Scientist: The target is a cyclic nucleotide-binding domain-containing protein from Rhodobacterales, possibly just one domain of it: MQIFEDALVRDFAKGDVLFRQGDPVRSMFLISAGSVALERPLKDGGLLTLQVAGPGAALAEASLFAETYHCDAVARSDAYVAVLSRAKFVAALRQWPDASMSLVEMHAKAVQAQRAD

The starting design is a nanobody: QVQLQESGGGLVQAGGSLRLSCVASGRLYGFFDTVWFRQAPGKERKFVAAILGRKTRLAESVKGRFTISRDNAKNTVHLQMNSLKPEDTAVYYCHSLELLLLQVYWGKGTQVTVSS

Folding the sequences together gives this model.
Amino acid sequence: MQIFEDALVRDFAKGDVLFRQGDPVRSMFLISAGSVALERPLKDGGLLTLQVAGPGAALAEASLFAETYHCDAVARSDAYVAVLSRAKFVAALRQWPDASMSLVEMHAKAVQAQRAD
Amino acid sequence: QVQLQESGGGLVQAGGSLRLSCVASGRLYGFFDTVWFRQAPGKERKFVAAILGRKTRLAESVKGRFTISRDNAKNTVHLQMNSLKPEDTAVYYCHSLELLLLQVYWGKGTQVTVSS
């Protein structure tokens, strides 16, 4: 069975937008190379950079069950990003319970590491 | 944990061929999905080729000269490089995507040098 048959490694040039705050969540992103800034526009016209994500970072993972993205994601450099359908990702987790448990374990460990500081 | 090992690099004359291999050890879910990047001295890593599921993609600069394939029985991905040019000289990196776990892995790289 083909998992993520529609997944693609996509090119994003510096300045390209991956998603905007308020857009419906349809995709998740895994950064292969380059960097992506998570940003929120300010009322005075300024820009708040929340995070700069590099290789290995997953974007919009926390939004799997949200309706819309909570920030903008903008390529800070030329970037190569795997784009995954949210619906197909959720469906694949149901087909692979061992992978689902591994993902849960990884997130639980990350939460515990944050609390230990 | 997945570890990646590249092999097959070396010195070759322009017009020659090399076959790079990337072998994965560890548990993989689904296909061994792989992206090849290369990095020339003083330059950024650049995309070369990808095999993701059953789909392949090649950079424009290598179309018609390179092919990418997978041997699932050996957890191995190959990059066949034909008609090599001096501008193909770089360290070639194997990069694996474990999409179900949202993880990426990198090999240490293998040097390819194409003399004129």

How does it sit?

Colleague: Numbering each chain sequentially, the binder's CDR3 leucines 99 to 102 cover a largely hydrophobic target surface that includes Phe4, Phe89 and Leu93. CDR2 lies along target residues Ala7 to Asp11, and framework Phe37 and Phe47 meet target Tyr80. All structures and binding changes here are computed predictions rather than measurements.

Scientist: What does Tyr29→Leu/His95→Tyr do? Binder Tyr29 rests against target Trp96, Asp98 and Ala99, while His95 hydrogen-bonds to target Ser32.

Colleague: Predicted binding is greatly reduced, and the model cannot settle on a placement. Lost aromatic contact or crowding at Ser32 could be responsible, but the replacements cannot be separated.

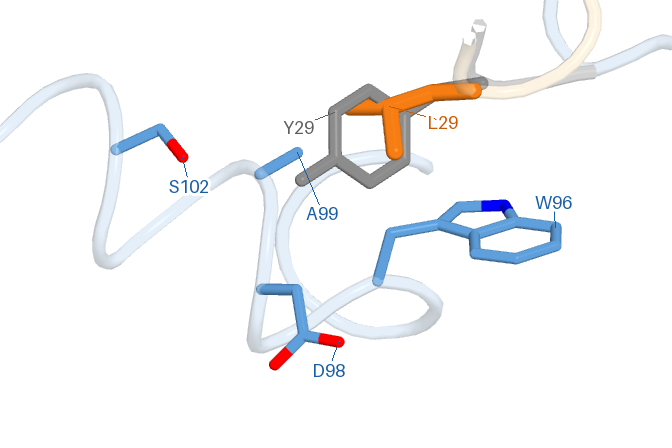
Tyr29→Leu near target Trp96, Asp98 and Ala99, with the old side chain gray, the new one orange and target residues blue. Throughout, dashed lines are the polar contacts of just the one model drawn; some don't hold up in repeat predictions, and the text doesn't count them.

Scientist: And Lys55→His/Leu99→Val? The lysine grazes target Glu5 and Asp6; the leucine contacts target Phe4 and Leu84.

Colleague: This variant is expected to be a weaker binder, again without a reliable placement. Valine may be too short, or the lysine's charge may be missed.

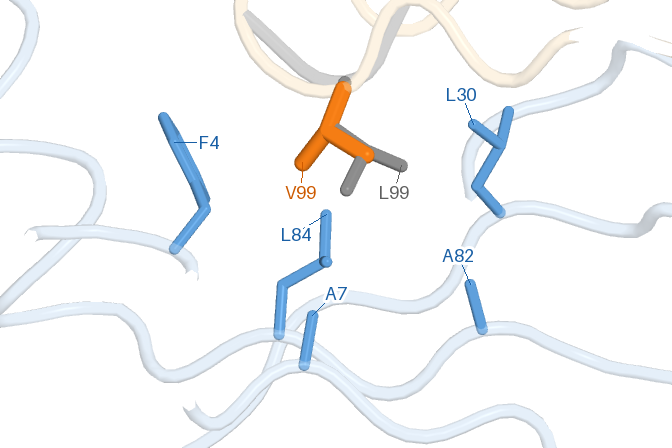
Leu99→Val near target Phe4, Leu30 and Leu84.

Scientist: What about Tyr29→Gln alone, at the ring beside target Trp96?

Colleague: Predicted binding is weaker. Glutamine only brushes target Met1, and CDR3 loses contact with target Glu61 and Met106. A flexible amide probably cannot replace the ring's broad surface.

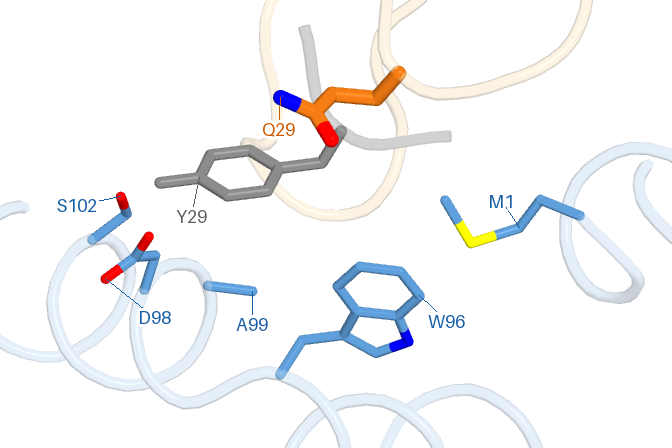
Tyr29→Gln with target Met1, Trp96, Asp98 and Ala99.

Scientist: Leu52→Gly removes a CDR2 side chain touching target Ala7 and Leu8. What follows?

Colleague: Predicted binding is improved, and this becomes the parent sequence. Glycine makes little contact, but binder Asp33 now reaches Leu8, although Tyr29 loses target Trp96. Perhaps leucine keeps its neighbours from settling against this stretch.

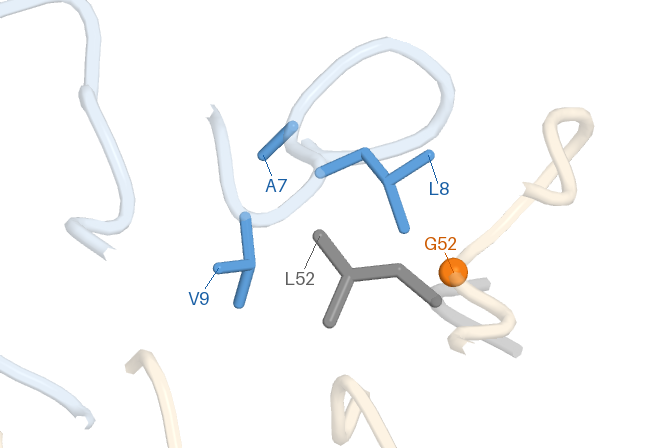
Leu52→Gly beside target Ala7, Leu8 and Val9.

Scientist: How does Arg57→Tyr fare? The arginine forms a salt bridge with target Asp11.

Colleague: It is inferior by the score. Tyrosine touches target Ala7 instead. New backbone hydrogen bonds appear nearby, but they apparently cannot offset the lost charge pair and lost packing elsewhere.

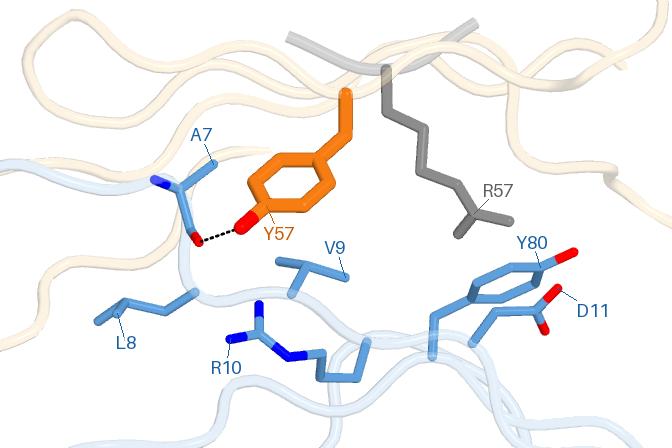
Arg57→Tyr near target Ala7, Val9 and Asp11.

Scientist: Binder Leu102 nestles among target Met28, Ala58, Glu61 and Phe89. What about Leu102→Asn?

Colleague: That is predicted to impair binding severely, and no dependable arrangement emerges. Burying an amide in this mostly nonpolar site probably costs hydrogen bonds to water without replacing them.

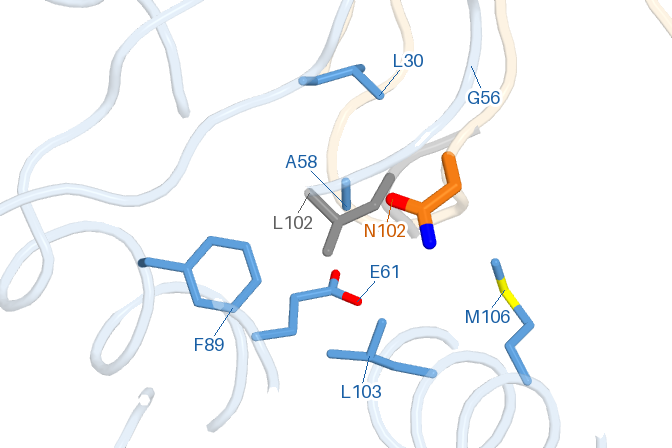
Leu102→Asn among target Ala58, Glu61 and Phe89.

Scientist: And Asp33→Gln in CDR1? The aspartate touches target Leu8 and hydrogen-bonds to the Val9 backbone.

Colleague: Predicted binding is stronger, so Gln33 joins Gly52 in the parent sequence. It keeps both contacts and adds a hydrogen bond to the target's Ala7 backbone, while CDR2 engages target Glu5 more closely. An amide can both donate and accept hydrogen bonds, which likely suits exposed backbone.

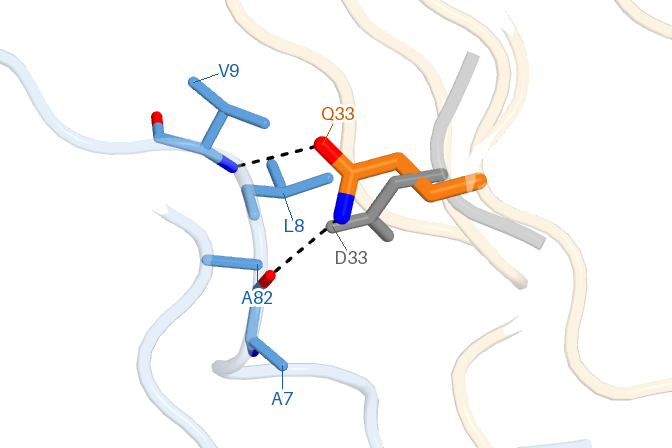
Asp33→Gln beside target Ala7, Leu8 and Val9.

Scientist: What of Lys55→Arg? The lysine now contacts target Glu5 and Leu8, its backbone hydrogen-bonding to Glu5.

Colleague: Predicted binding is essentially unchanged, so lysine stays. Arginine keeps Leu8 and trades the Glu5 contacts for a salt bridge with target Asp6, apparently an even exchange.

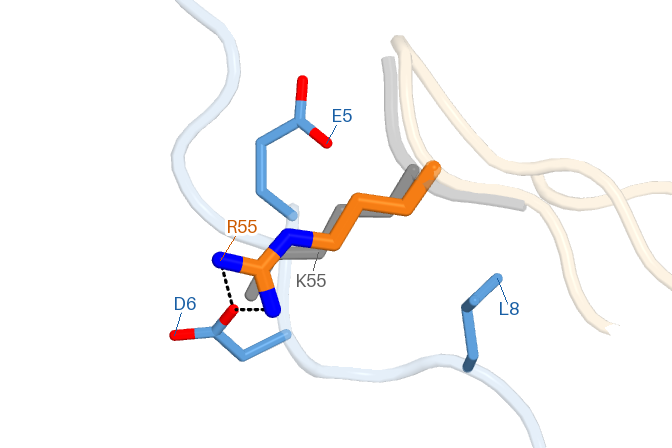
Arg replacing Lys55 near target Glu5, Asp6 and Leu8.

Scientist: Next door, Arg54 hydrogen-bonds through its backbone to target Glu5. What does Arg54→Lys do?

Colleague: The two are about level by the score, and arginine remains. The bond persists, presumably because it does not involve the binder's side chain.

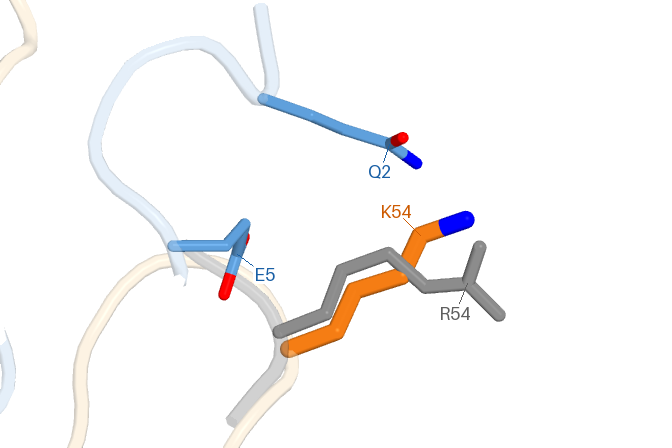
Arg54→Lys near target Gln2 and Glu5.

Scientist: How about Leu99→Phe, against target Phe4 and Leu84?

Colleague: Predicted binding hardly moves, and the parent keeps leucine. The ring additionally reaches target Ala7, Leu30 and Ala82. There seems to be room, though the contacts do not explain why filling it gains nothing.

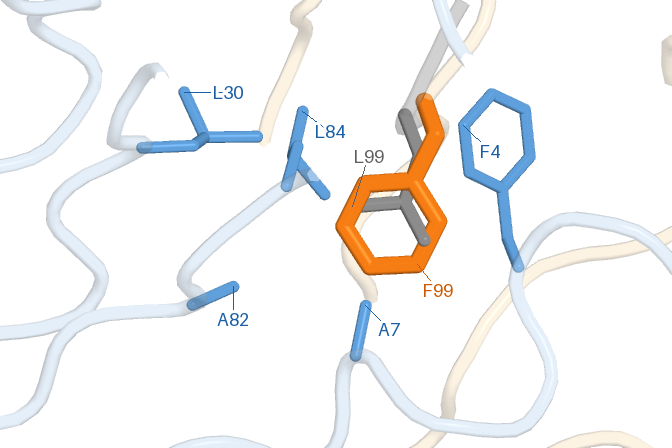
Leu99→Phe among target Phe4, Ala7, Leu30, Ala82 and Leu84.

Scientist: Consider Gly52→Asn/Val104→Ile. The glycine skims target Leu8, and the valine lies against target Leu30 and Gly56.

Colleague: This variant is expected to be a stronger binder, and both replacements carry forward. Asn52 hydrogen-bonds to target Gln2 and the backbone of Phe4 and Glu5, while Ile104 extends to target Pro55. Asparagine is nearly leucine's size, so polarity may matter more at 52 than smallness. Either replacement, or both, could supply the gain.

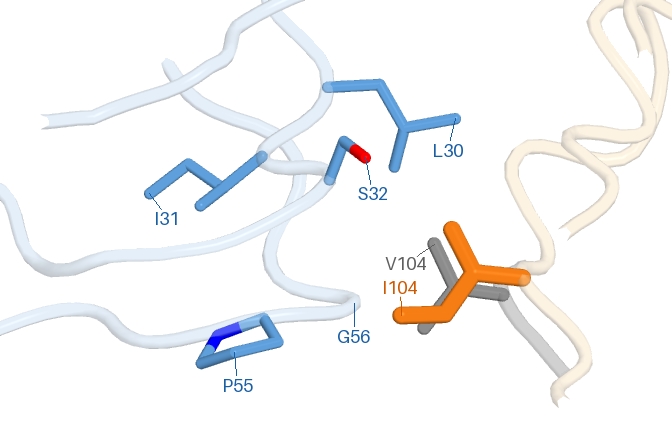
Val104→Ile near target Leu30, Pro55 and Gly56.

Scientist: Back in the site around target Met28 and Phe89, what does Leu102→Pro give?

Colleague: Predicted binding is reduced. Proline gives up leucine's contacts and touches only target Leu30. It is nonpolar, but probably too short, and it may constrain the loop.

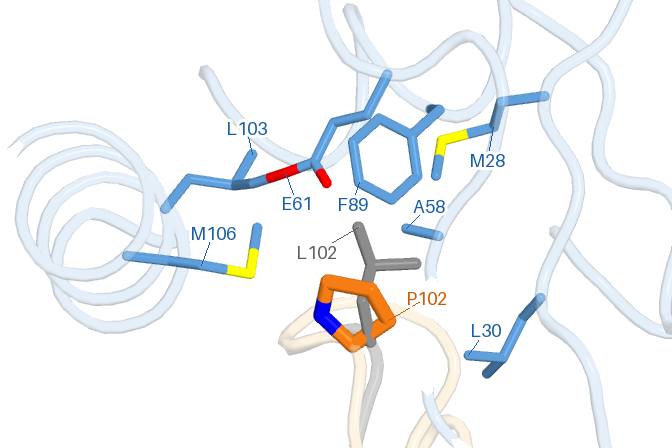
Leu102→Pro with target Met28, Leu30, Ala58, Glu61 and Phe89.

Scientist: And Asn52→Ala/Leu99→Glu? Asn52 bonds to target Gln2, Phe4 and Glu5; Leu99 meets target Phe4 and Leu84.

Colleague: The pair is predicted to impair binding. Alanine loses those hydrogen bonds, and glutamate retains leucine's neighbours but puts a charge against them. Both are plausible costs, and neither is isolated.

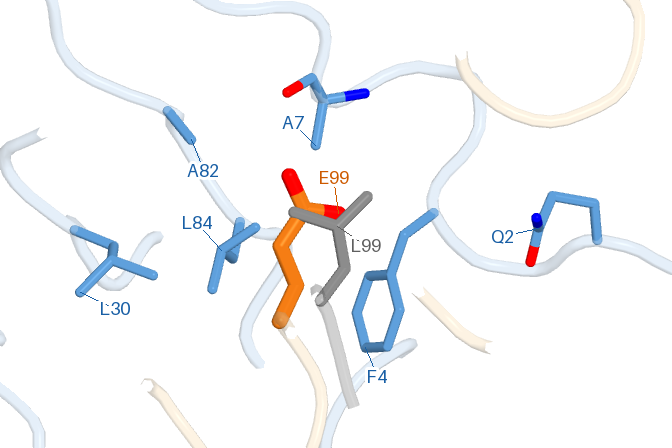
Leu99→Glu near target Phe4, Leu30 and Leu84.

Scientist: Binder Ile51 only grazes target Leu8. What about Ile51→Leu?

Colleague: Predicted binding is about the same, so isoleucine stays. Leucine is equally peripheral, which probably explains the indifference.

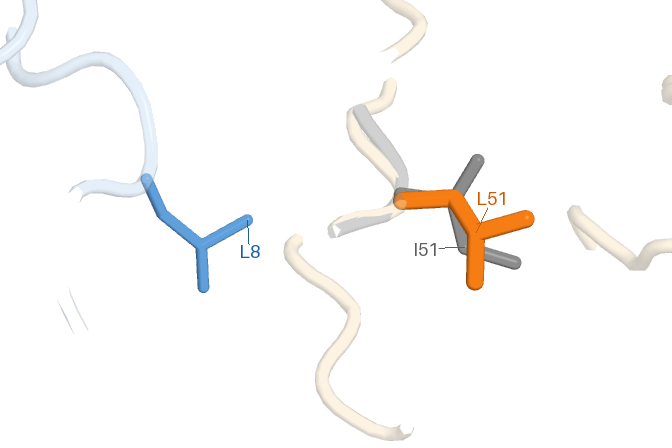
Ile51→Leu beside target Leu8.

Scientist: What happens with Leu100→Asn? That leucine sits among target Phe4, Ala92, Leu93, Trp96 and Ala99.

Colleague: Predicted binding is far weaker. Asparagine makes only glancing contacts, and CDR2 loses hydrogen bonds to target Gln2 and Glu5. The leucine likely serves as a hydrophobic anchor that also steadies the other loops.

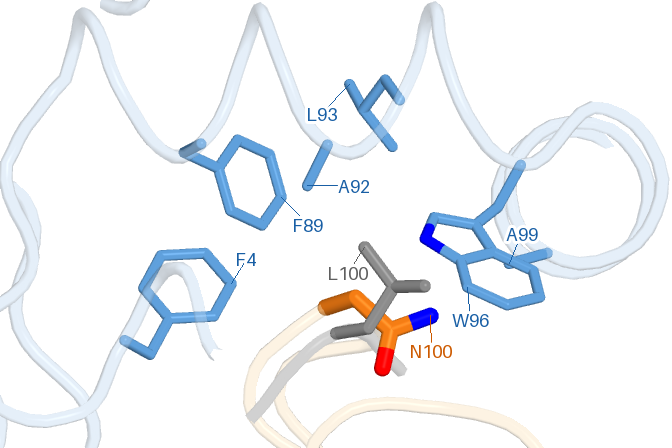
Leu100→Asn among target Phe4, Ala92, Leu93, Trp96 and Ala99.

Scientist: And Leu97→Ile, where leucine contacts target Val9 and Leu30?

Colleague: There is no clear difference by the score, and leucine is retained. Isoleucine touches them more lightly, but binder Leu99 gains target Ala7 and Leu102 gains Leu30, perhaps compensating.

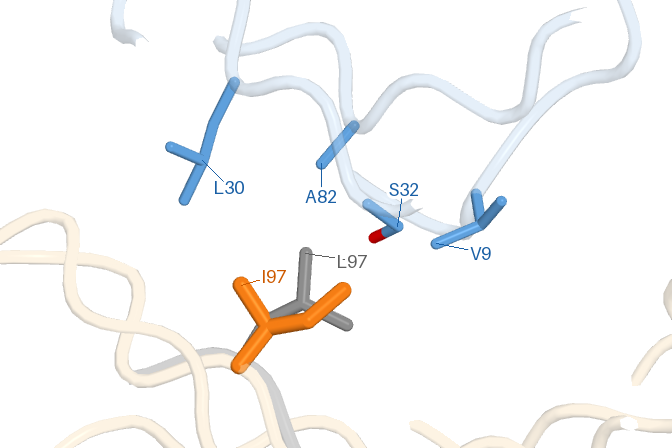
Leu97→Ile near target Val9, Leu30, Ser32 and Ala82.

Scientist: Binder Phe32 just brushes target Gln2. What does Phe32→Leu change?

Colleague: Predicted binding is effectively unchanged, and the parent stands. Leucine makes no consistent target contact, suggesting the ring contributes little to the interface.

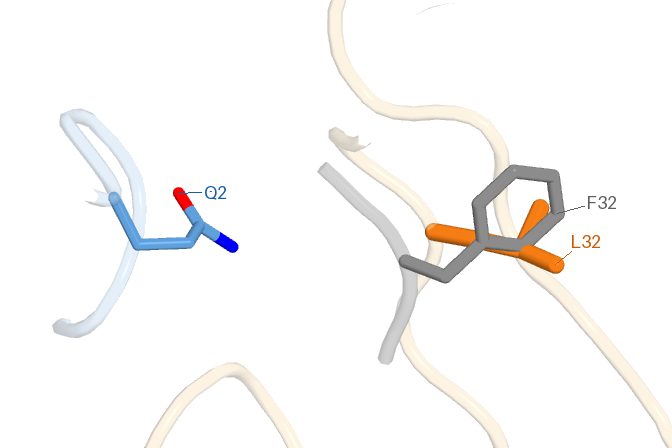
Phe32→Leu near target Gln2.

Scientist: What about Phe31→Trp/Ile104→Pro? Phe31 lies against target Gln2, Ile3, Phe4 and Trp96, and Ile104 against target Leu30, Pro55 and Gly56.

Colleague: This variant is expected to be a much weaker binder. Tryptophan trades Ile3 and Trp96 for target Met1 and Glu5, proline keeps only Gly56, and binder Asn52 loses its bond to Gln2. The larger ring, the stiffened loop or both may be responsible.

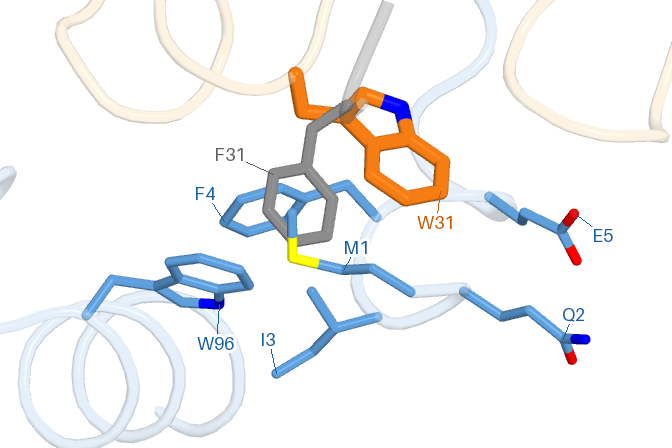
Phe31→Trp near target Met1, Gln2, Ile3, Phe4, Glu5 and Trp96.

Scientist: Which design comes out best overall?

Colleague: The one carrying Asp33→Gln/Leu52→Asn/Val104→Ile. Its predicted binding is far stronger than the starting design's, and its interface is confidently modelled: QVQLQESGGGLVQAGGSLRLSCVASGRLYGFFQTVWFRQAPGKERKFVAAINGRKTRLAESVKGRFTISRDNAKNTVHLQMNSLKPEDTAVYYCHSLELLLLQIYWGKGTQVTVSS

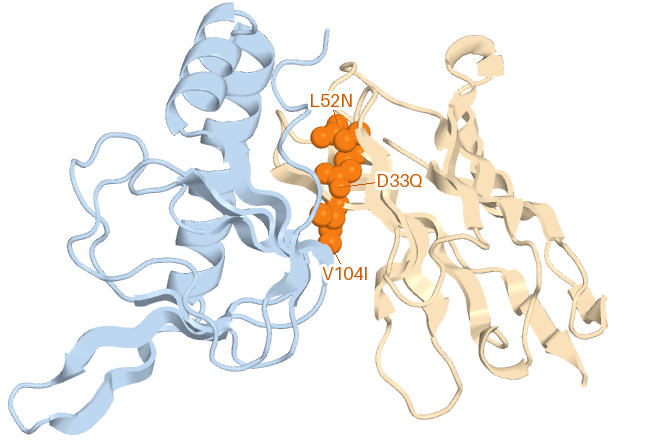
The final complex, with the target pale blue, the binder pale orange and side chains differing from the start as orange spheres.

Scientist: So what does this target want from a binder?

Colleague: The predictions favor hydrophobic anchors alongside a polar edge. Binder Leu100 and Leu102 fill the nonpolar sites around target Leu93 and Phe89, and Tyr29 supplies a ring beside target Trp96. Position 99 accepts leucine or phenylalanine, and 97 leucine or isoleucine. Along the target's N-terminal stretch, Gln33 offers an amide to exposed backbone, and Arg57 pairs with target Asp11. Asn52 and Ile104 are favored too, though only assessed together. Positions 32, 51, 54 and 55 tolerate the conservative replacements tried.

The predictions argue against asparagine at 100 or 102, proline at 102, glutamine at 29, leucine at 52 and tyrosine in place of the charge at 57. Valine or glutamate at 99 and proline at 104 are also suspect, but that evidence comes only from paired replacements.